The surface that this antibody Fv covers on its target, an acylphosphatase from Synergistota, is made of two helical stretches and the loops that follow them. It mixes arginine and tryptophan side chains with aliphatic and acidic ones, and it includes a loop rich in glycine and proline.

Target sequence: MGDHKCVRVIITGIVQGVGFRWRARRTAMALDVHGWIRNRPDGSVEAVLQGPSNLVDEMLDWVSKGPPGAVVMGITTSPCEADPDLPDFQILGSG

Starting design: VH: QVQLVQSGAEVKKPGASVKVSCKAFGYTFTKYLIHWVRQAPGQGLEWVGWISPLRGKTNYAQKFQGRVTMTRDTSISTAYMELSRLRSDDTAVYYCARDLPQDPAFAIWGQGTMVTVSS VL: DIQMTQSPSSVSASVGDRVTIACRASESIGNFLNWYQQRPGKAPQLLIYAASKLHSGVPSRFSGSGSGTDFTLTINSLQPEDFATYYCQQDFLEPFTFGGGTKLEIK

The two are predicted to dock like this:
């Protein structure tokens, strides 16, 4: 039943400065996936995606392709602790 | 093939409500936002809001907040826009539109529904 | 709200001409700018998204450029079927606002 998951994802490639975070937010809102996304100093993008397992998988599929102008070269995922208070998908500052 | 088909023209009196439908074909209805855009006769385009069909989450332009309600029925792949307390300046063609897979641009448009508000 | 200002409001040109339409945002919108064509009596059609990306099936005579606040749609070698009204639209922040439109009339 509670077939939900939380996934932390690191996205590498040409993924900053291409509108990745804003277009990811739009997709996450459409899928009602909660979490956040931020740029990392090393040029990668980091996100936390939480929701029903099938919807998180759809969001991961979107992330693997990225927005127009992005070149996704790698994706690393790991599980994260679910946070029932996680708000609507947010863009965070660099961390 | 992907398309959006809207309900027919409506004539309403001031103070009434109108509900326009937008039926989706050829794609997974719950994966994409449905946007609503209107165009008064001889005028430009005005965004009304969007609905996410999966759980019914909405976002309305502030101008329409309190008068517009967007809903959907996922069993028939149909989105709805209801506008209440109609006035003559609500006379417009109302369009539904769907975004691109990887970009929020409006790639698929319904044919439009003329709503005329007159006494 | 982000205001989108188009210029000119109308233009007359001949078949084969190069036409340029400008769109200005009231604040920076990055490349979150789309262009639509609307023929009389028809729904709008997407031409350009992400400021410069040509939508599938759109002729290569159409191009978009710009970023930040200033954007341009260019039609090279104008054709009779290009008679239409053109709208820019930002999709950076809700409400997603449109420019006022540019009516292209062919002499």
């Amino acid at each position: 039943m509670g077939d939900h998951k939380c996934v932390r994802v690191i996205i590498t490639g040409i993924v900053q400065g291409v509108g990745f975070r804003w277009r990811a937010r739009r997709t996450a809102m459409a899928l009602d996936v909660h979490g956040w996304i931020r740029n990392r100093p090393d040029g990668s993008v980091e996100a936390v995606l939480q929701g029903p397992s099938n919807l998180v998988d759809e969001m991961l599929d979107w992330v693997s392709k990225g927005p127009p102008g992005a070149v996704v070269m790698g994706i690393t995922t790991s599980p994260c602790e679910a946070d029932p208070d996680l708000p609507d998908f947010q863009i965070l500052g660099s961390g | 093939q992907v398309q959006l088909v809207q309900s027919g023209a409506e004539v309403k009196k001031p103070g009434a409500s109108v509900k326009v439908s937008c039926k989706a074909f050829g794609y997974t209805f719950t994966k994409y936002l449905i946007h609503w855009v209107r165009q008064a006769p001889g005028q430009g385009l005005e965004w009304v809001g969007w609905i996410s069909p999966l759980r019914g989450k909405t976002n309305y332009a502030q101008k329409f907040q309190g008068r517009v309600t967007m809903t959907r029925d996922t069993s028939i792949s149909t989105a709805y826009m209801e506008l209440s307390r109609l006035r003559s300046d609500d006379t417009a063609v109302y369009y539904c539109a769907r975004d691109l897979p990887q970009d929020p641009a409006f790639a698929i448009w319904g044919q439009g529904t003329m709503v005329t508000v007159s006494s | 709200d982000i205001q989108m200002t188009q210029s000119p409001s109308s233009v007359s040109a001949s078949v084969g001409d190069r036409v340029t339409i400008a769109c200005r945002a009231s604040e920076s919108i990055g490349n979150f700018l789309n262009w639509y064509q609307q023929r009389p009596g028809k729904a709008p059609q997407l031409l350009i998204y992400a400021a410069s990306k040509l939508h599938s099936g759109v002729p290569s005579r159409f191009s978009g450029s710009g970023s930040g606040t200033d954007f341009t749609l260019t039609i090279n070698s104008l054709q009779p079927e290009d008679f239409a009204t053109y709208y820019c639209q930002q999709d950076f922040l809700e409400p997603f606002t449109f420019g006022g439109g540019t009516k292209l009339e062919i002499k």

All structures and binding outcomes here are computed, not measured. Antibody residues carry H: for the heavy chain or L: for the light chain and are numbered sequentially along each, while target residues have no prefix. Each candidate makes one mutation in the running best and is compared with it.

We begin with the mutant L:phenylalanine 92 to tryptophan, whose predicted target binding is diminished. L:Phe92, in CDR-L3, rests against the target's Trp22, whereas the tryptophan cannot be placed with confidence. The larger ring may fit poorly, but without a reliable pose that is a guess. The starting design remains the running best.

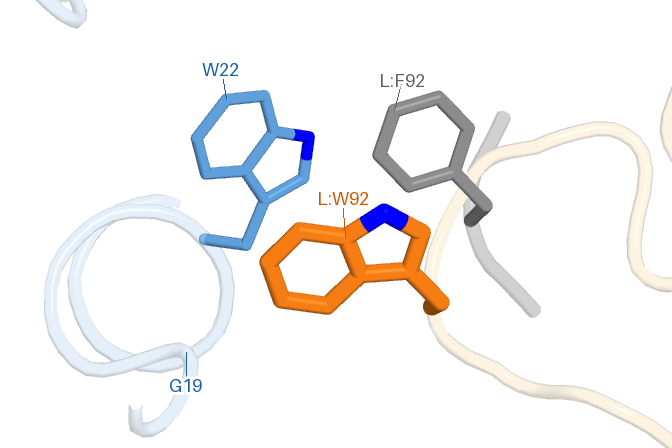
L:phenylalanine 92 to tryptophan, with the old side chain in gray, the new one in orange, and target residues Gly19 and Trp22 in blue. Dashes in these pictures mark polar contacts in a single prediction; the text follows the consensus of the predictions, so the two can differ.

Seemingly, the L:lysine 53 to phenylalanine variant has a far higher predicted affinity than the running best. In CDR-L2, the lysine lies against Pro68, and the phenylalanine covers both Pro68 and Gly69. A proline ring and a glycine backbone offer a shallow, uncharged surface, which probably suits a flat aromatic ring better than a flexible, charged chain. This mutation is carried forward.

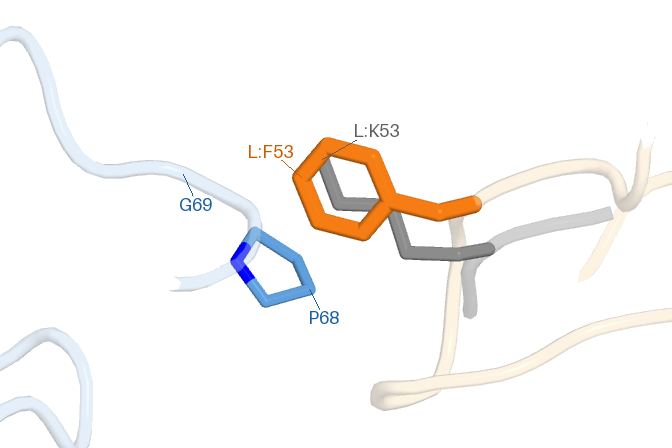
L:lysine 53 to phenylalanine, beside target residues Pro68 and Gly69.

Put simply, H:glutamine 102 to leucine is expected to make the binder stick less tightly. This CDR-H3 glutamine hydrogen-bonds to the backbone of Trp62 and Gly66 while leaning on Trp62 and Lys65. Leucine keeps no consistent contact with the target. Its side chain cannot form hydrogen bonds, which suggests that the amide is what secures this position.

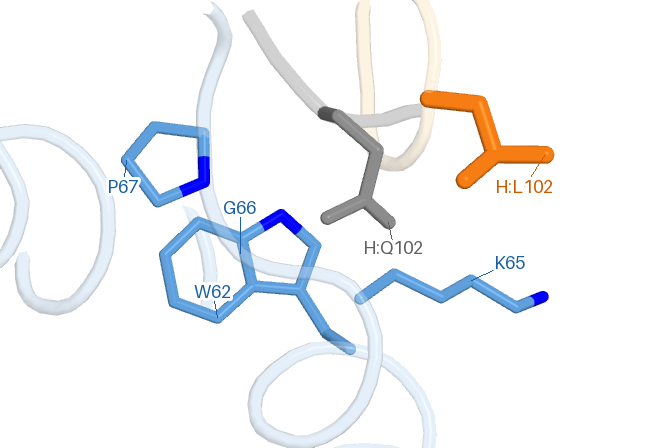
H:glutamine 102 to leucine, with target residues Trp62, Lys65, Gly66 and Pro67.

In the mutant L:phenylalanine 53 to tyrosine, computed binding is diminished. Tyrosine still covers Pro68 and Gly69, and it adds a hydrogen bond to the Gly69 backbone, so the contacts do not explain the loss. One possibility is that stripping water from the hydroxyl costs more than the new bond repays. L:Phe53 stays.

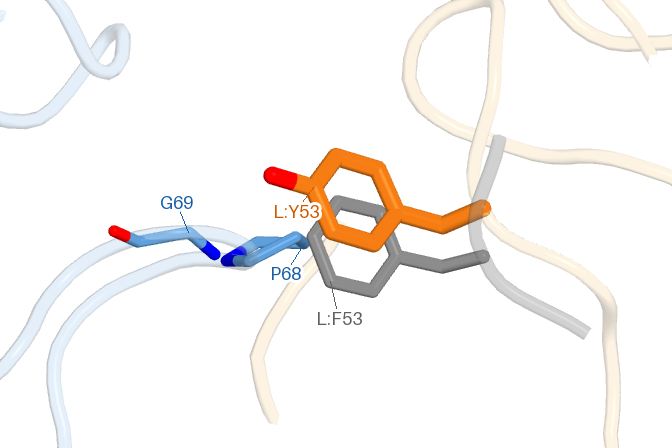
L:phenylalanine 53 to tyrosine, beside target residues Pro68 and Gly69.

The modelled affinity of the L:asparagine 31 to aspartate variant seems about the same as that of the running best. In CDR-L1, a hydrogen bond to Arg23 becomes a salt bridge with the same residue. A charge pair need not outperform a neutral hydrogen bond, since charged groups are also well satisfied by water. The asparagine is retained.

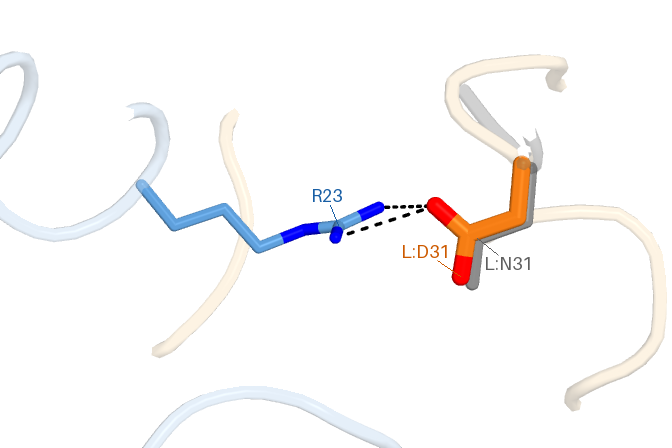
L:asparagine 31 to aspartate, next to the target's Arg23.

In plain terms, H:glutamine 102 to asparagine is predicted to make the binder hold on far less tightly. Where glutamine reaches the backbone of Trp62 and Gly66, asparagine has no dependable modelled position. It keeps the amide but is one methylene shorter, so reach probably matters here along with chemistry.

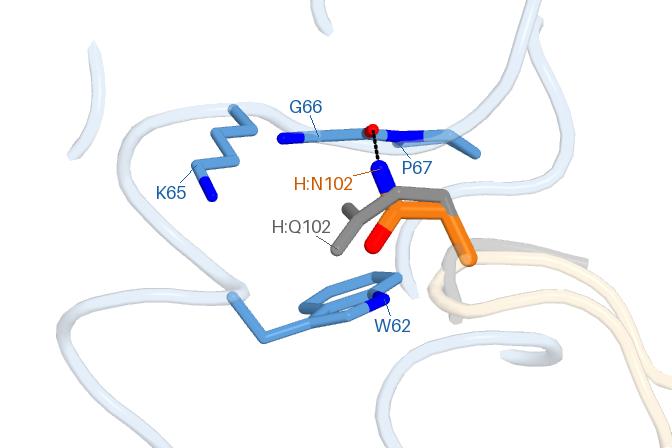
H:glutamine 102 to asparagine, with target residues Trp62, Lys65, Gly66 and Pro67.

For the mutant H:proline 101 to alanine, predicted binding is reduced. Both residues hydrogen-bond to Trp62 through their own backbone, so the contacts leave the difference unexplained. Proline restricts backbone rotation and may help hold CDR-H3 in a shape that suits the target. The running best keeps it.

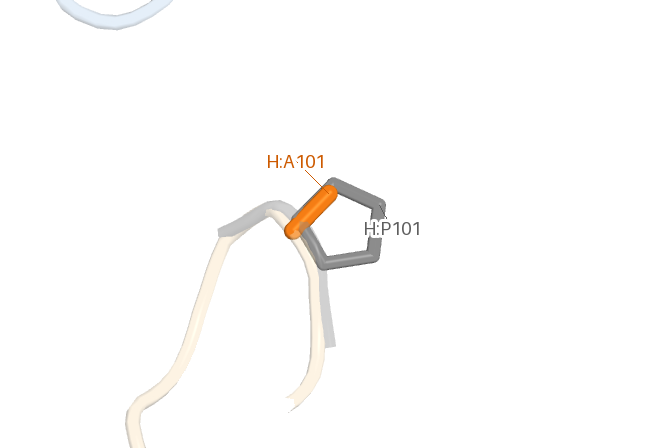
H:proline 101 to alanine, with no target residue near enough to be drawn.

Compared with the running best, the L:phenylalanine 32 to glutamate variant appears to have a far lower computed affinity. This CDR-L1 ring nestles against Gly19, Trp22 and Arg23, while the placement of the glutamate is uncertain. An acid near an arginine looks attractive on paper, but it probably cannot replace the broad contact of a ring.

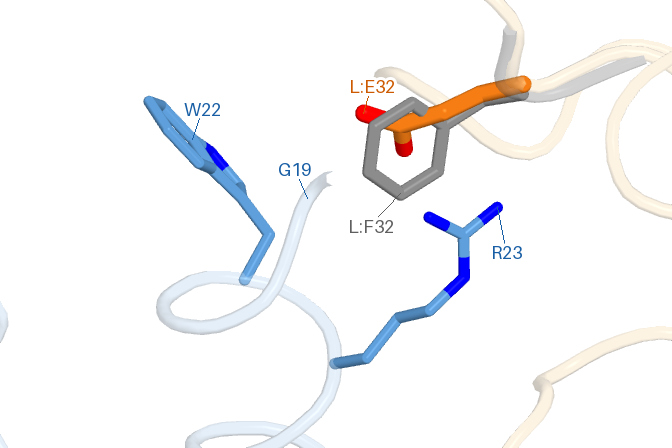
L:phenylalanine 32 to glutamate, laid onto the earlier design's pose, with target residues Gly19, Trp22 and Arg23.

Put simply, H:proline 104 to tryptophan makes the binder stick far more tightly in the prediction. The CDR-H3 proline touches Arg23 and Arg26, whereas tryptophan lies against Arg26 and Ala30, further along the helix. Its broad indole plausibly suits both the flat end of an arginine and the small nonpolar side chain of an alanine.

Other contacts shift too. H:Trp50 moves from Met29 to Ala30, and H:Leu54 and H:Arg55 both gain contact with Leu55. Meanwhile, H:Lys31 loses its packing against Glu58, and H:Leu33 leaves Ala30. The gain may therefore reflect a resettling of the heavy chain as well as the new ring itself. This candidate becomes the running best, carrying H:Trp104 alongside L:Phe53.

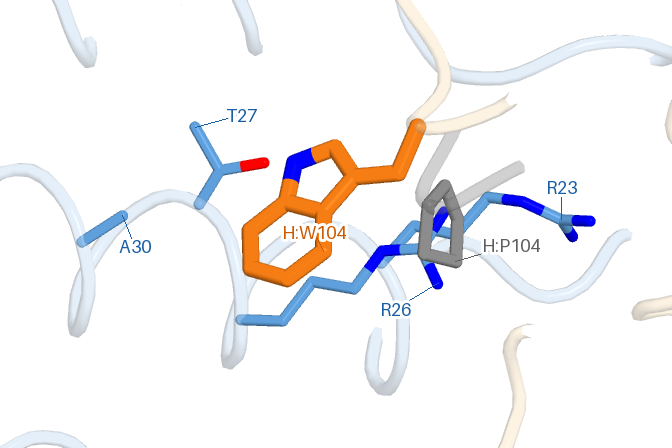
H:proline 104 to tryptophan, with target residues Arg23, Arg26, Thr27 and Ala30.

On this new background, the mutant H:glutamine 102 to leucine has greatly diminished predicted binding. This time leucine preserves the packing against Trp62 and Lys65, but the hydrogen bonds to the backbone of Trp62 and Gly66 are gone. H:Leu33 also replaces H:Trp104 against Ala30. That shift may contribute, yet the two leucine candidates together suggest that nonpolar contact cannot stand in for the glutamine's hydrogen bonds.

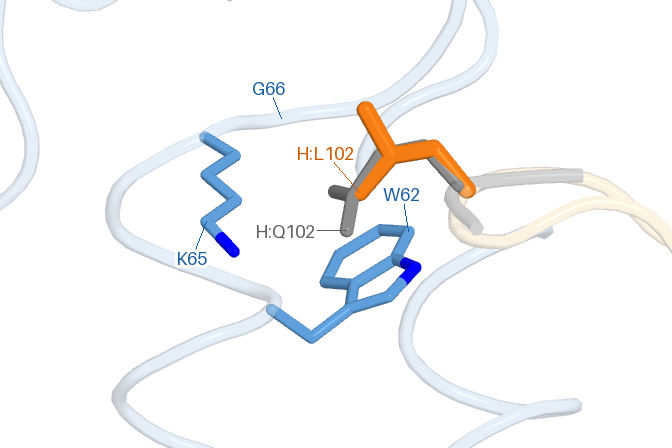
H:glutamine 102 to leucine, with target residues Trp62, Lys65 and Gly66.

Seemingly, the H:arginine 55 to isoleucine variant has a higher modelled affinity than the running best. This CDR-H2 arginine forms a salt bridge with Asp32 in the starting design, but in the running best it only rests against the target's Leu55. Isoleucine contacts both Leu31 and Leu55. A branched hydrocarbon is likely a better match for these leucines than a charged side chain without its partner. The mutation is carried forward.

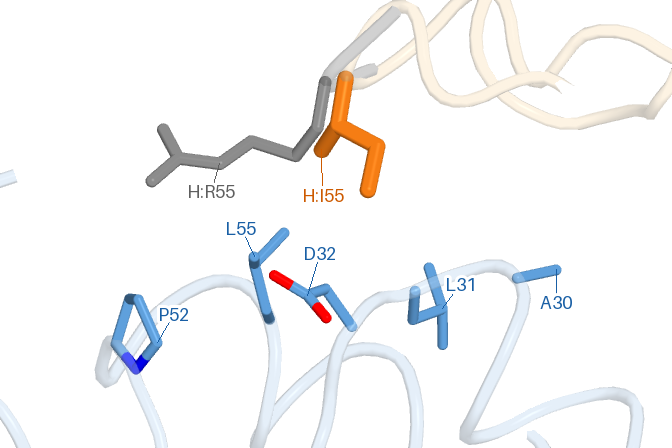
H:arginine 55 to isoleucine, with target residues Ala30, Leu31, Asp32, Pro52 and Leu55.

In short, H:glutamine 102 to tryptophan is expected to loosen the binder's grip greatly. Tryptophan touches Pro68 but gives up the glutamine's contacts with Trp62, Lys65 and Gly66. The bulky indole apparently cannot reproduce the way a slender amide meets the target backbone, so the glutamine stays.

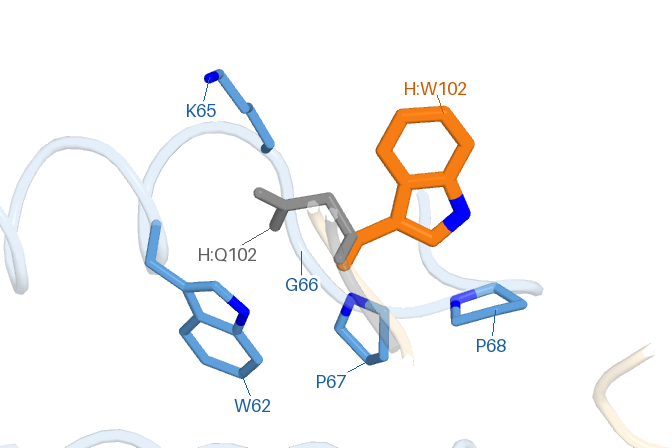
H:glutamine 102 to tryptophan, with target residues Trp62, Lys65, Gly66, Pro67 and Pro68.

With the mutant L:leucine 93 to isoleucine, computed binding is roughly preserved. The CDR-L3 leucine touches Trp22, while isoleucine makes no lasting target contact. Since losing this contact changes little, it probably contributes little, a reminder that contacts differ in worth. The running best keeps leucine.

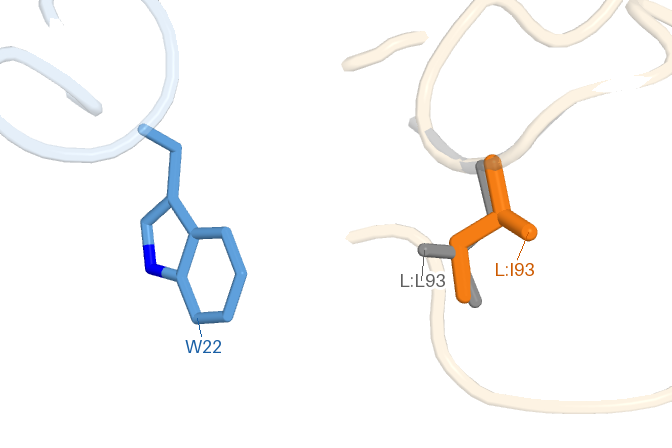
L:leucine 93 to isoleucine, near the target's Trp22.

The predicted affinity of the L:alanine 50 to phenylalanine variant appears far lower than that of the running best. The small CDR-L2 alanine sits against Pro68, but phenylalanine meets Val18 instead. Around it, H:Asp103 loses its salt bridge with Arg26, L:Asn31 its hydrogen bond to Arg23, and L:Phe32 its contact with Arg26. New contacts, a salt bridge from L:Asp91 to Arg23 and packing of L:Phe96 against Arg26, evidently do not compensate. The ring is probably too large for this site and disturbs the arrangement around both arginines.

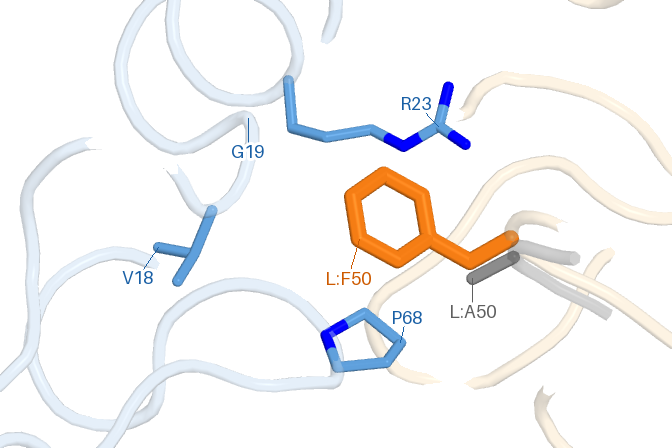
L:alanine 50 to phenylalanine, with target residues Val18, Gly19, Arg23 and Pro68.

Put simply, L:aspartate 91 to serine is predicted to make the binder stick far less tightly. The CDR-L3 aspartate holds Arg26 through both a backbone hydrogen bond and a salt bridge. Serine keeps the backbone bond and loses the charge pair, which points to the salt bridge as a major contribution.

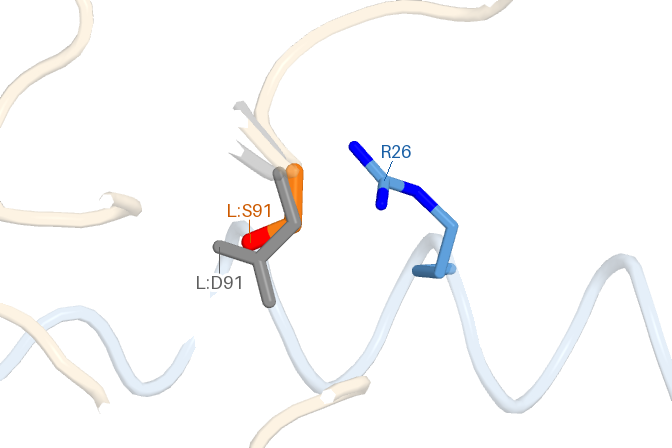
L:aspartate 91 to serine, next to the target's Arg26.

In the mutant L:phenylalanine 32 to aspartate, modelled binding is sharply diminished. In the running best, the ring lies across Trp22, Arg23 and Arg26. Aspartate trades all of that for a salt bridge with Arg23. Together with the glutamate candidate, this suggests that the position depends on broad packing, even when a charge pair can form.

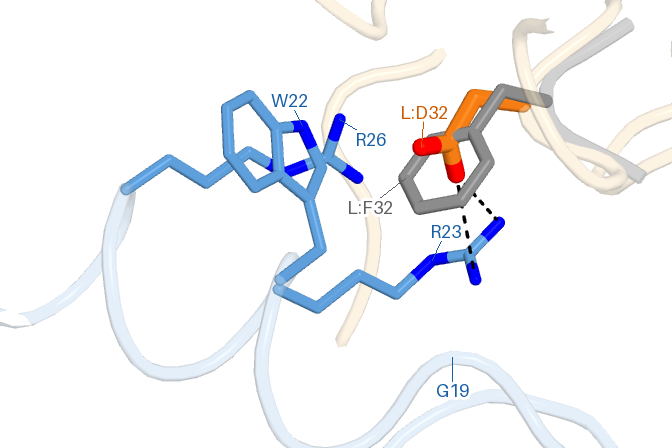
L:phenylalanine 32 to aspartate, with target residues Gly19, Trp22, Arg23 and Arg26.

Seemingly, the H:lysine 57 to glutamate variant has a far lower computed affinity than the running best. This CDR-H2 lysine donates a hydrogen bond to the Met29 backbone and pairs with Asp32. Glutamate only grazes Met29 and Ala30. Reversing the charge removes both polar interactions and probably adds repulsion from Asp32, so the lysine stays.

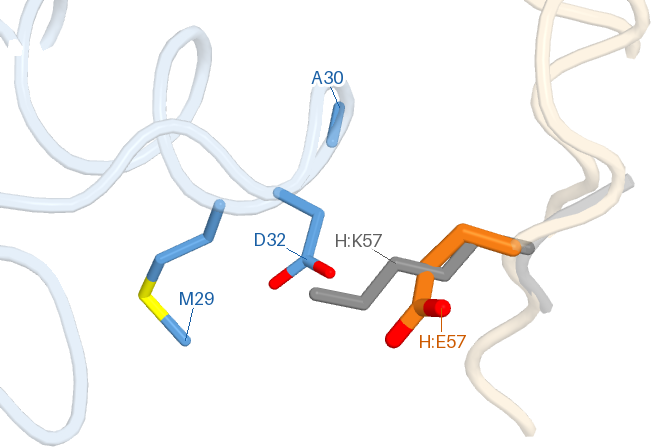
H:lysine 57 to glutamate, with target residues Met29, Ala30 and Asp32.

The best design overall combines L:lysine 53 to phenylalanine, H:proline 104 to tryptophan and H:arginine 55 to isoleucine. Its predicted binding ranks far above that of the starting design, and its interface is modelled with confidence.

Final design: VH: QVQLVQSGAEVKKPGASVKVSCKAFGYTFTKYLIHWVRQAPGQGLEWVGWISPLIGKTNYAQKFQGRVTMTRDTSISTAYMELSRLRSDDTAVYYCARDLPQDWAFAIWGQGTMVTVSS VL: DIQMTQSPSSVSASVGDRVTIACRASESIGNFLNWYQQRPGKAPQLLIYAASFLHSGVPSRFSGSGSGTDFTLTINSLQPEDFATYYCQQDFLEPFTFGGGTKLEIK

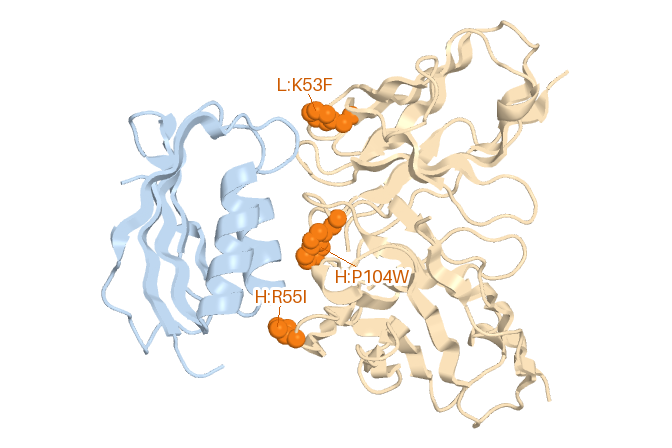
The whole final complex, with the target in pale blue, the binder in pale orange, and the side chains that differ from the start as orange spheres.

Against this target, the predictions favor aromatic or aliphatic side chains matched to particular patches. These are phenylalanine at L:53 over Pro68 and Gly69, tryptophan at H:104 against Arg26 and Ala30, and isoleucine at H:55 beside Leu31 and Leu55. They also favor keeping L:Phe32 across Trp22, Arg23 and Arg26, and L:Phe92 against Trp22.

Among the polar positions, they favor glutamine at H:102, with the length and amide to reach the backbone of Trp62 and Gly66. They likewise favor an acid at L:91 for Arg26, and lysine at H:57 for Asp32 and the Met29 backbone. Proline is preferred to alanine at H:101, while L:31 and L:93 each tolerate the conservative mutation tried.

The predictions argue against larger side chains at L:50 and L:92, a hydroxyl on the L:53 ring, and an acid at L:32 or H:57. Above all, they discourage giving up an established ring contact, charge pair or bond to the target backbone at the key positions, even when the replacement makes a new contact of its own.